The target is a GNAT family N-acetyltransferase from Oceanobacillus.

Target sequence: MKVMPVKHATYEQLDDFLTRNDRIDKPLLFDKGFVVEIGGRIEASFILDELDSGGYWLKQLYITQSHAAKLPVLLETILQIARKQEAKIVYVHSHQPVVDILLESLDFQQEKNKQNIPEKSVTSGCWWSYHVS

Starting minibinder, 63 residues: MPSLEDRLIKLFEIFYKRKGSLSPSEKNFLRRILIDMAKEANIEDLIEKLEEENEDGDYVFDF

Predicted structure:
Amino acid sequence: MKVMPVKHATYEQLDDFLTRNDRIDKPLLFDKGFVVEIGGRIEASFILDELDSGGYWLKQLYITQSHAAKLPVLLETILQIARKQEAKIVYVHSHQPVVDILLESLDFQQEKNKQNIPEKSVTSGCWWSYHVS
Amino acid sequence: MPSLEDRLIKLFEIFYKRKGSLSPSEKNFLRRILIDMAKEANIEDLIEKLEEENEDGDYVFDF
């Protein structure tokens, strides 16, 4: 499993991935995105969106169904990347019970206080955070 | 760092507590993760238990 900024992927790798996954927000991915290479092919992507206060919003995490079992390892790797980028905190917004369960198993904490969330206009779902340091 | 077994135990405990609120496709998705972790950790009793509860359904993960 190799995680890299989108800018480090070849055009052929990116074209293959984006053709298979037309729901991905291409401008944001190209600006702030990462891709995950497994067996020479891109099989996952995510966004680390930098916040003013030294945190990141992890969003638009996608993984192909054939590699879904790698999600716990991928999430831990993303937290290590955030640490290397000097993040104090990583936020995730969840609309899905599966995501809630995975985040809790990785020691994310549910944000019950809406004053501590990165985007107050998002009013549905649950916010989770992980203090990196 | 938490071991594979520590992560597996924690994920399994949370899944078992909350699986009643999940759709069949959601349960199958988490079961597949648990099965793969249990195989890597070589815990055969857990693999057998999880495979017996298998249900059909596709799940698309994103957030």
């Amino acid at each position: 499993m190799k995680v890299m900024p989108v800018k480090h992927a070849t055009y052929e790798q990116l074209d293959d991935f984006l053709t298979r996954n037309d729901r991905i927000d291409k401008p944001l991915l190209f600006d702030k995105g990462f891709v995950v290479e497994i067996g020479g092919r891109i099989e996952a992507s995510f966004i680390l969106d930098e916040l003013d206060s030294g945190g990141y919003w992890l969003k638009q995490l996608y993984i192909t169904q054939s590699h879904a079992a790698k999600l716990p390892v991928l999430l831990e790797t993303i937290l290590q990347i955030a640490r290397k980028q000097e993040a104090k905190i990583v936020y995730v917004h969840s609309h899905q019970p599966v995501v809630d369960i995975l985040l809790e198993s990785l020691d994310f904490q549910q944000e019950k206080n809406k004053q501590n969330i990165p985007e107050k206009s998002v009013t549905s779902g649950c916010w989770w955070s992980y203090h990196v340091s | 760092m938490p071991s594979l077994e520590d992560r597996l135990i924690k994920l399994f405990e949370i899944f078992y507590k909350r699986k009643g609120s999940l759709s069949p496709s959601e349960k199958n998705f988490l079961r597949r993760i648990l099965i793969d972790m249990a195989k890597e950790a070589n815990i055969e009793d857990l693999i057998e238990k999880l495979e017996e509860e298998n249900e059909d359904g596709d799940y698309v993960f994103d957030f």

Nothing here is measured experimentally: the structures and the binding effects are all computational predictions.

When K10H+E26D+F63Y is introduced into the starting binder, predicted binding declines sharply. The binder's C-terminal F63 lies against target L58, L61, V92 and V99 and makes backbone hydrogen bonds to Q60 and L61. Tyrosine gives these up for target Q96, perhaps because its hydroxyl suits the hydrophobic pocket poorly. In binder helix 1, H10 loses the salt bridge to target D107, while D26 in helix 2 still touches target V98.

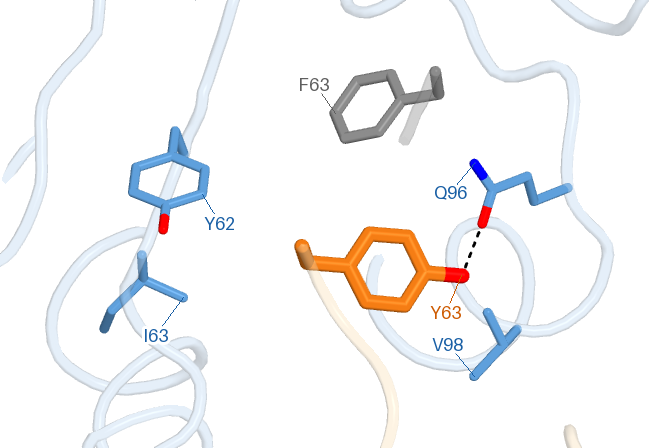
F63Y near target Y62, I63, Q96 and V98, with the old binder laid onto the new pose, the old side chain gray, the new one orange and target residues blue. Dashes in these pictures mark polar contacts in a single prediction; a bond that most other predictions lack is treated as absent in the text.

The R7H+I33S+D36Y variant is predicted to be a better binder than the starting design. In helix 1, H7 trades arginine's salt bridges with target E76 and D107 for hydrogen bonds to E76 and S105, and also meets P72. In helix 2, S33 gives up target L102 but hydrogen bonds to the A69 backbone, and the Y36 ring spreads beyond A69 to K70 and V73. A closer fit along this target helix may explain the gain. All three mutations are carried forward in the new parent sequence.

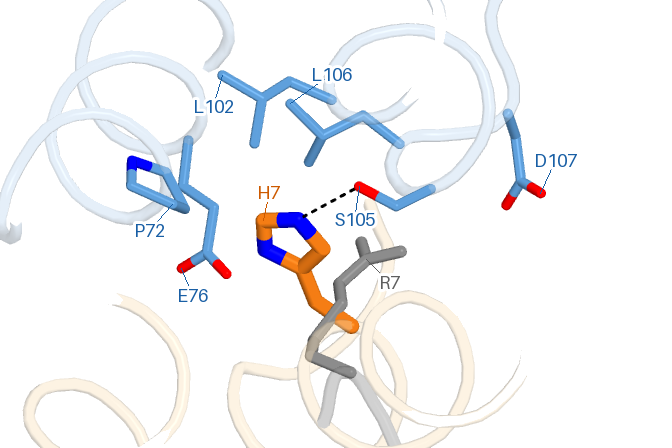
R7H among target P72, E76, L102, S105, L106 and D107.

Swapping in M1F+H7S+F29I is expected to leave the binder weaker. The N-terminal F1 extends its reach to target R83 and V132, but S7 keeps only the hydrogen bond to E76, and I29 in helix 2 loses target L71 and L102. Removing two well-seated rings probably costs more than the terminus gains.

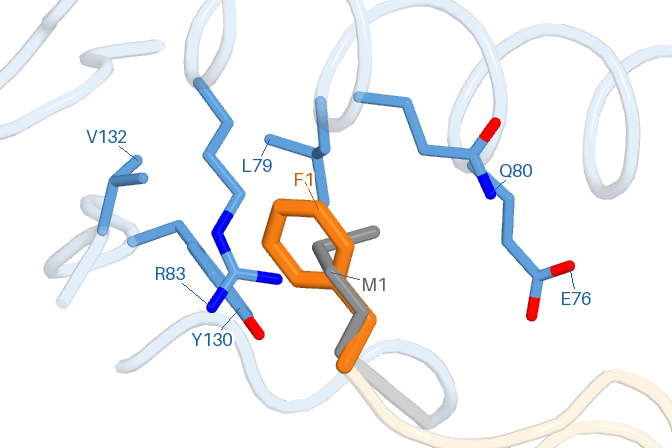
M1F beside target E76, L79, Q80, R83, Y130 and V132.

L22T+S33T+Y36G strongly disfavors predicted binding, and the variant cannot be placed reliably on the target. In the parent sequence, L22 in the loop between the helices touches target I101, S33 hydrogen bonds to A69, and Y36 covers A69, K70 and V73. Glycine removes that cover and is a poor helix former, making it a plausible culprit.

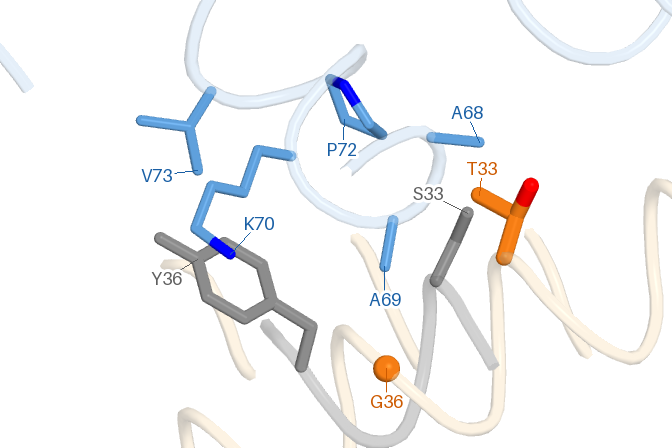
S33T and Y36G with target A68, A69, K70, P72 and V73.

With L4I+L11E+E26Q in the parent sequence, predicted binding falls steeply and the pose becomes uncertain. Binder L4 and E26 only graze the target, whereas L11 in helix 1 sits against target P72, L102 and S105. I suspect the main cost is burying a carboxylate on that largely nonpolar patch.

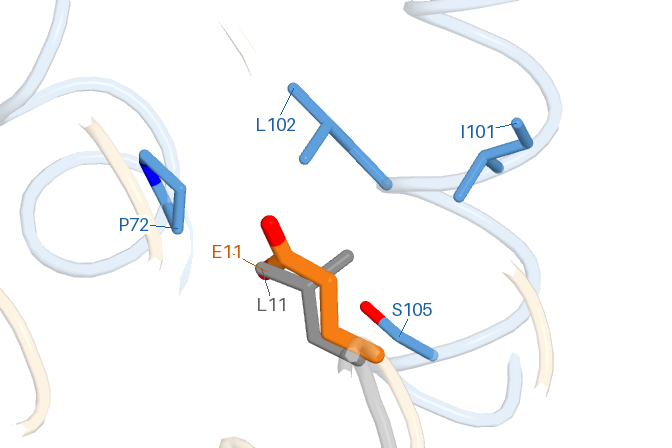
L11E facing target P72, I101, L102 and S105.

The K10H+D58F+F63I variant is predicted to be about as good a binder as the parent sequence, which stays in place. H10 replaces the salt bridge with hydrogen bonds to target D107 and the S105 backbone, apparently a fair exchange. Binder positions 58 and 63 have no persistent target contact in this parent, and I63 only brushes target Q65, so the tail has little to lose.

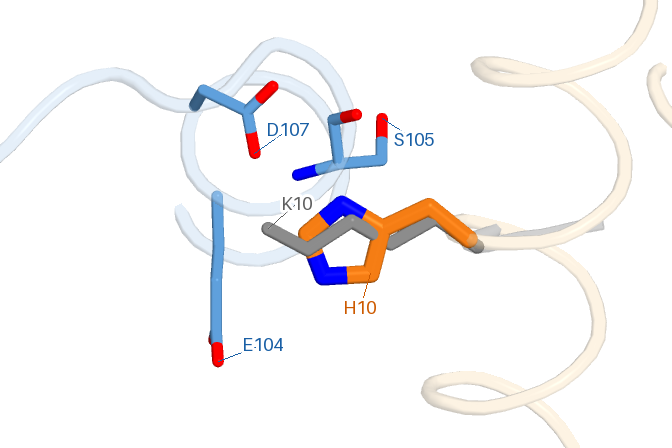
K10H next to target E104, S105 and D107.

Swapping in K10D+E26K+R32E should, by the prediction, leave the binder much weaker. D10 puts a negative charge beside target D107, turning an attraction into a likely repulsion. The helix 2 contacts change less: K26 rests on target V98, and E32 remains marginal near A69. Repulsion is the obvious explanation, though two other charges are reversed with it.

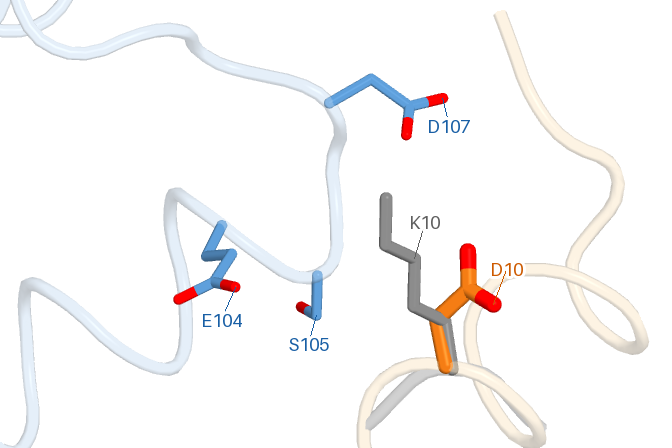
K10D with target E104, S105 and D107.

L4D+R18K+L30W heavily disfavors binding in the model, leaving no dependable pose. Binder L30 in helix 2 normally fits against target V98 and I101, where tryptophan may be too bulky. R18 in helix 1 lies on target I101 and pairs with E104, a geometry lysine may not reproduce, and D4 brings an acid near target E76.

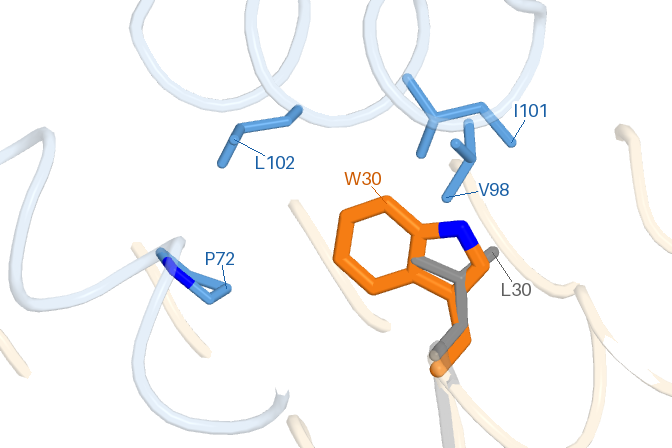
L30W among target P72, V98, I101 and L102.

When M1Q+S3A+S33T is introduced, predicted binding holds about steady, and the parent sequence is kept. Q1 lets go of target L79, Q80 and Y130, while A3, like serine, only skims E76. T33 stays on target A69 and P72 without the hydrogen bond. Neither that bond nor the M1 contacts seem essential, and the earlier loss with S33T more likely reflects L22T or Y36G.

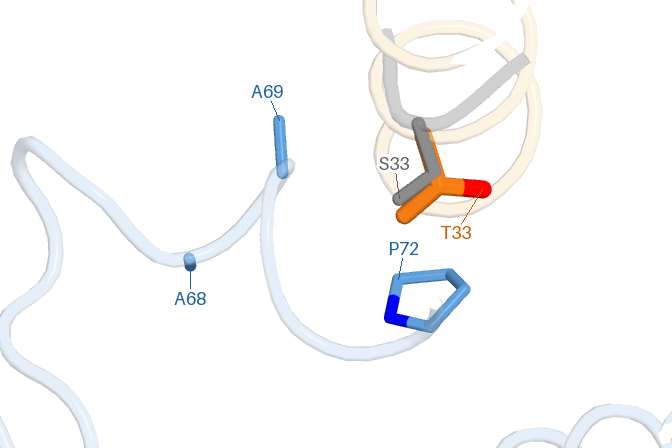
S33T beside target A68, A69 and P72.

The H7M+L22W+F29R variant is predicted to be a far worse binder, with no trustworthy placement. Methionine cannot replace the hydrogen bonds from H7 to target E76 and S105, and tryptophan adds bulk where L22 meets target I101. Arginine brings a charge to the site where F29 touches target A68, L71, V98 and L102, probably a particularly poor match.

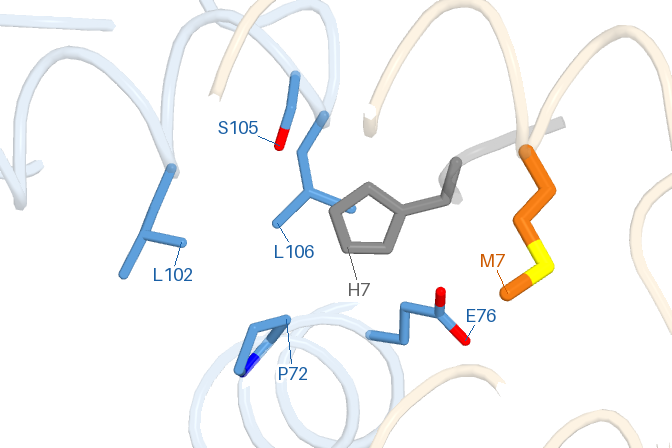
H7M with target P72, E76, L102, S105 and L106, the variant laid onto the earlier design's pose.

Swapping in K10L+R18N+M37F is expected to weaken the binder greatly, and the model cannot settle on a pose. The mutations remove the positive charges that pair with target D107 and E104, so helix 1 presumably loses its hold on this acidic edge. In helix 2, a rigid phenylalanine may also crowd target P72, which the flexible M37 touches.

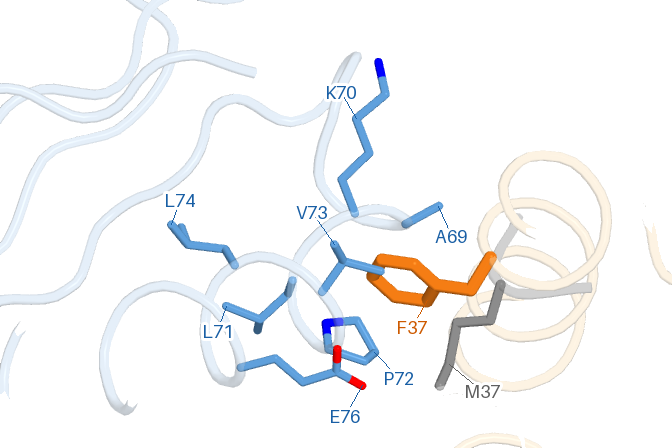
M37F near target A69, K70, L71, P72, V73 and E76, the variant laid onto the earlier design's pose.

L4H+K10Y+L11V in helix 1 strongly disfavors predicted binding. H4 gains a hydrogen bond to target E76, but Y10 keeps only S105 and has no interaction with D107. The shorter V11 loses target P72 and L102 and scarcely reaches S105. Taken with L11E, this suggests position 11 needs leucine's reach as well as its hydrophobicity.

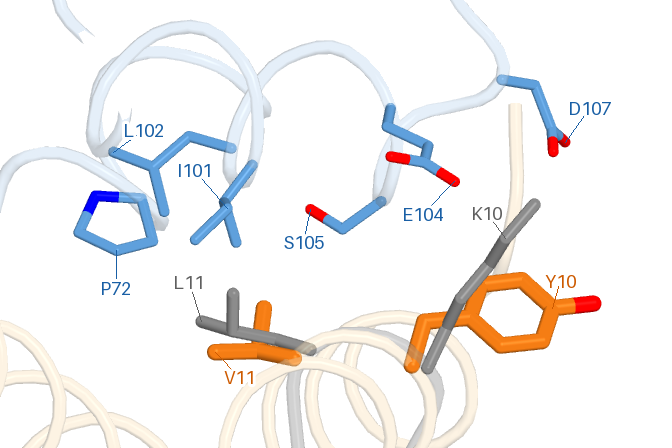
L11V and K10Y facing target P72, I101, L102, E104, S105 and D107.

When H7R+K10H+S33I goes into the parent sequence, predicted binding declines. R7 recovers its salt bridges to target E76 and D107 but leaves P72, I33 regains target L102 but loses the A69 hydrogen bond, and H10 keeps only S105. Since K10H is tolerated in another variant, restoring the starting residues at 7 and 33 is the likelier cause. Extra salt bridges need not make a better interface.

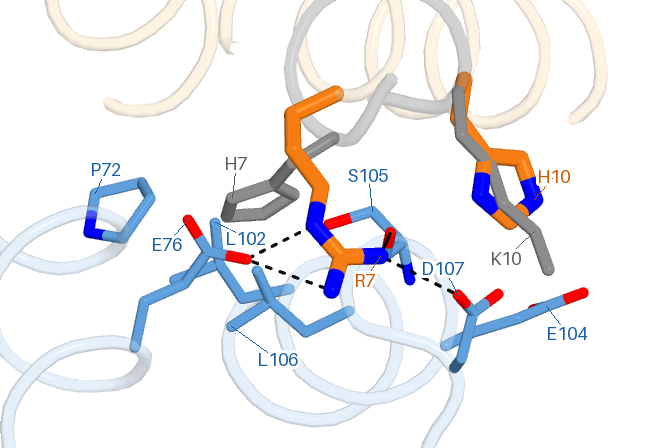
H7R and K10H with target P72, E76, L102, E104, S105, L106 and D107.

The P2R+E26K+M37L variant is computed to be a much worse binder than the parent sequence. Near the N-terminus, R2 gains a salt bridge to target D107 and a hydrogen bond to the L106 backbone. K26 touches target V98, but L37 loses P72, as does the binder's L11. Poorer coverage of that proline may matter. E26K also recurs from an earlier large loss, although its contacts offer no explanation.

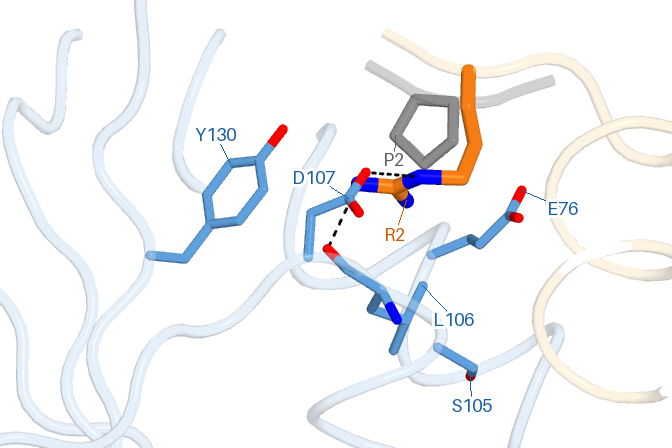
P2R beside target E76, S105, L106, D107 and Y130.

Swapping in I14L+F61P+D62K is predicted to leave the binder stronger. L14 in helix 1 keeps the same target partners, I101, E104 and S105, so the visible change is mostly in the previously unanchored tail. P61 meets target L71, and the K62 backbone hydrogen bonds to target Q96, despite a like charge nearby at target R23. Binder F63 again occupies the hydrophobic pocket. Proline may stiffen the tail in a useful shape, but no mutation is tested alone. This variant becomes the parent sequence.

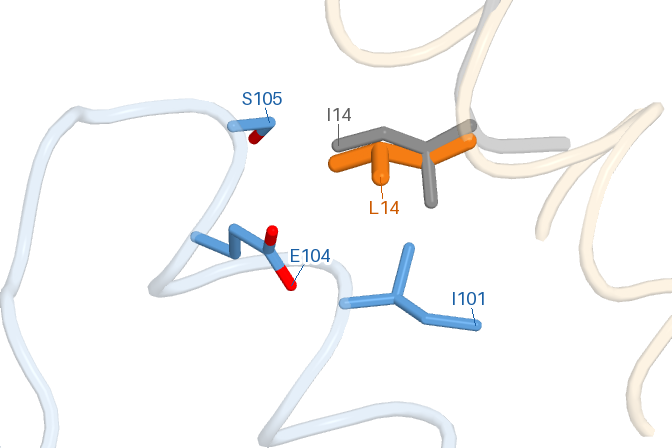
I14L against target I101, E104 and S105.

K10H+D58F+F63I has a roughly neutral influence on predicted binding in this new parent sequence, and is not adopted. H10 again hydrogen bonds to target S105 and D107, and F58 touches target Q65 as aspartate does. I63 loses target V92 but keeps L61, L71, L75 and V99, adding backbone hydrogen bonds to Q60 and L61. The pocket seems to accept an aliphatic side chain as readily as phenylalanine.

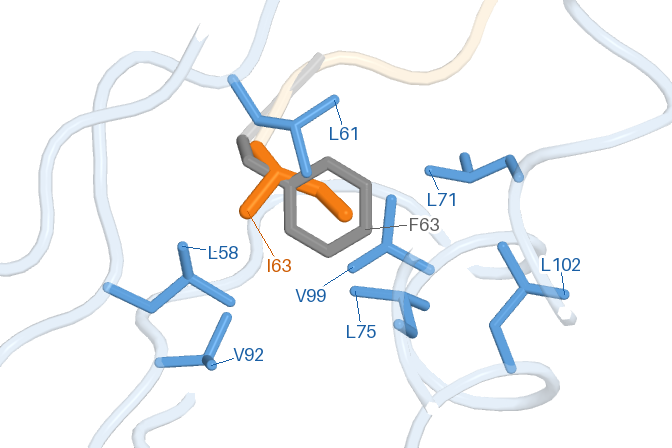
F63I among target L58, L61, L71, L75, V92, V99 and L102.

When H7L+M37K+F63H is introduced, predicted binding drops sharply and the binder's position is unresolved. Leucine cannot hydrogen bond to target E76 and S105 as H7 does. Lysine puts a charge where M37 meets target P72, and histidine offers a polar ring to the leucines and valines around binder F63. Any of these mismatches could contribute.

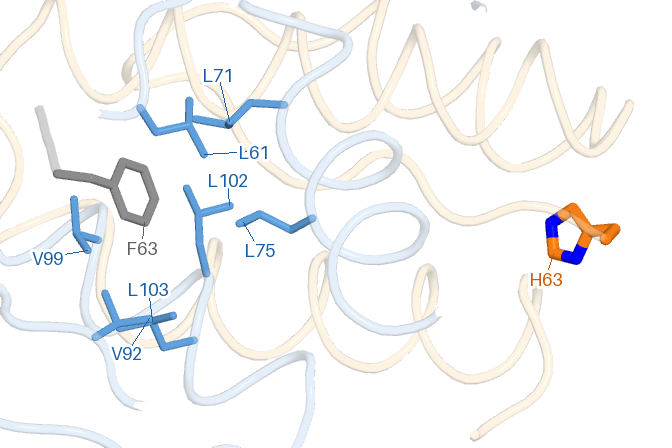
F63H with target L61, L71, L75, V92, V99, L102 and L103, the variant laid onto the earlier design's pose.

The L14S+L22F+L30K variant is predicted to be a far worse binder, again without a reliable pose. All three binder leucines converge on target I101, with L22 also touching P97 and L30 touching V98. Serine shrinks that hydrophobic cover, phenylalanine reshapes it and lysine adds a charge, which together probably break up the cluster.

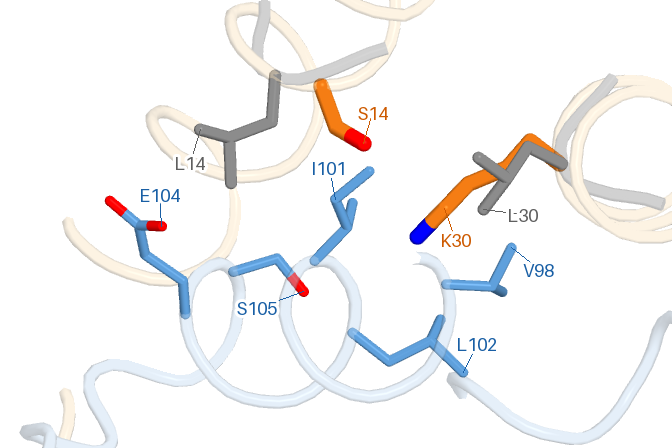
L30K and L14S near target V98, I101, L102, E104 and S105, the variant laid onto the earlier design's pose.

The best design overall carries R7H+I14L+I33S+D36Y+F61P+D62K. It is predicted to bind better than the starting design, with a confidently modelled interface.

Final sequence: MPSLEDHLIKLFELFYKRKGSLSPSEKNFLRRSLIYMAKEANIEDLIEKLEEENEDGDYVPKF

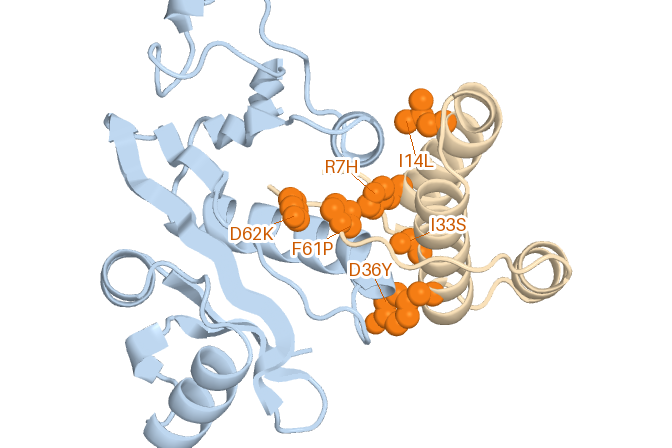
The whole final complex, with the target pale blue, the binder pale orange and side chains that differ from the start as orange spheres.

The predictions favor a binder that covers the target's hydrophobic surface at L71, P72, V98, I101 and L102, using leucines at binder positions 11, 14, 22 and 30, phenylalanine at 29 and methionine at 37. Along the target helix from A69 to E76, they favor a hydrogen-bonding histidine at 7, serine or threonine at 33 and tyrosine at 36. The acidic edge suits arginine at 18 opposite target E104, and lysine or histidine at 10 opposite D107. In the tail, they favor P61 with K62, and phenylalanine or isoleucine at 63 for the pocket around target L61 and V99.

Since every variant changes several residues, these preferences are inferences. They argue against charges or much smaller or bulkier side chains in the hydrophobic core, an acid facing target D107, polar rings at binder position 63 and, more tentatively, replacing binder E26. Added contacts at the binder's N-terminus do not appear to make up for losses at the center.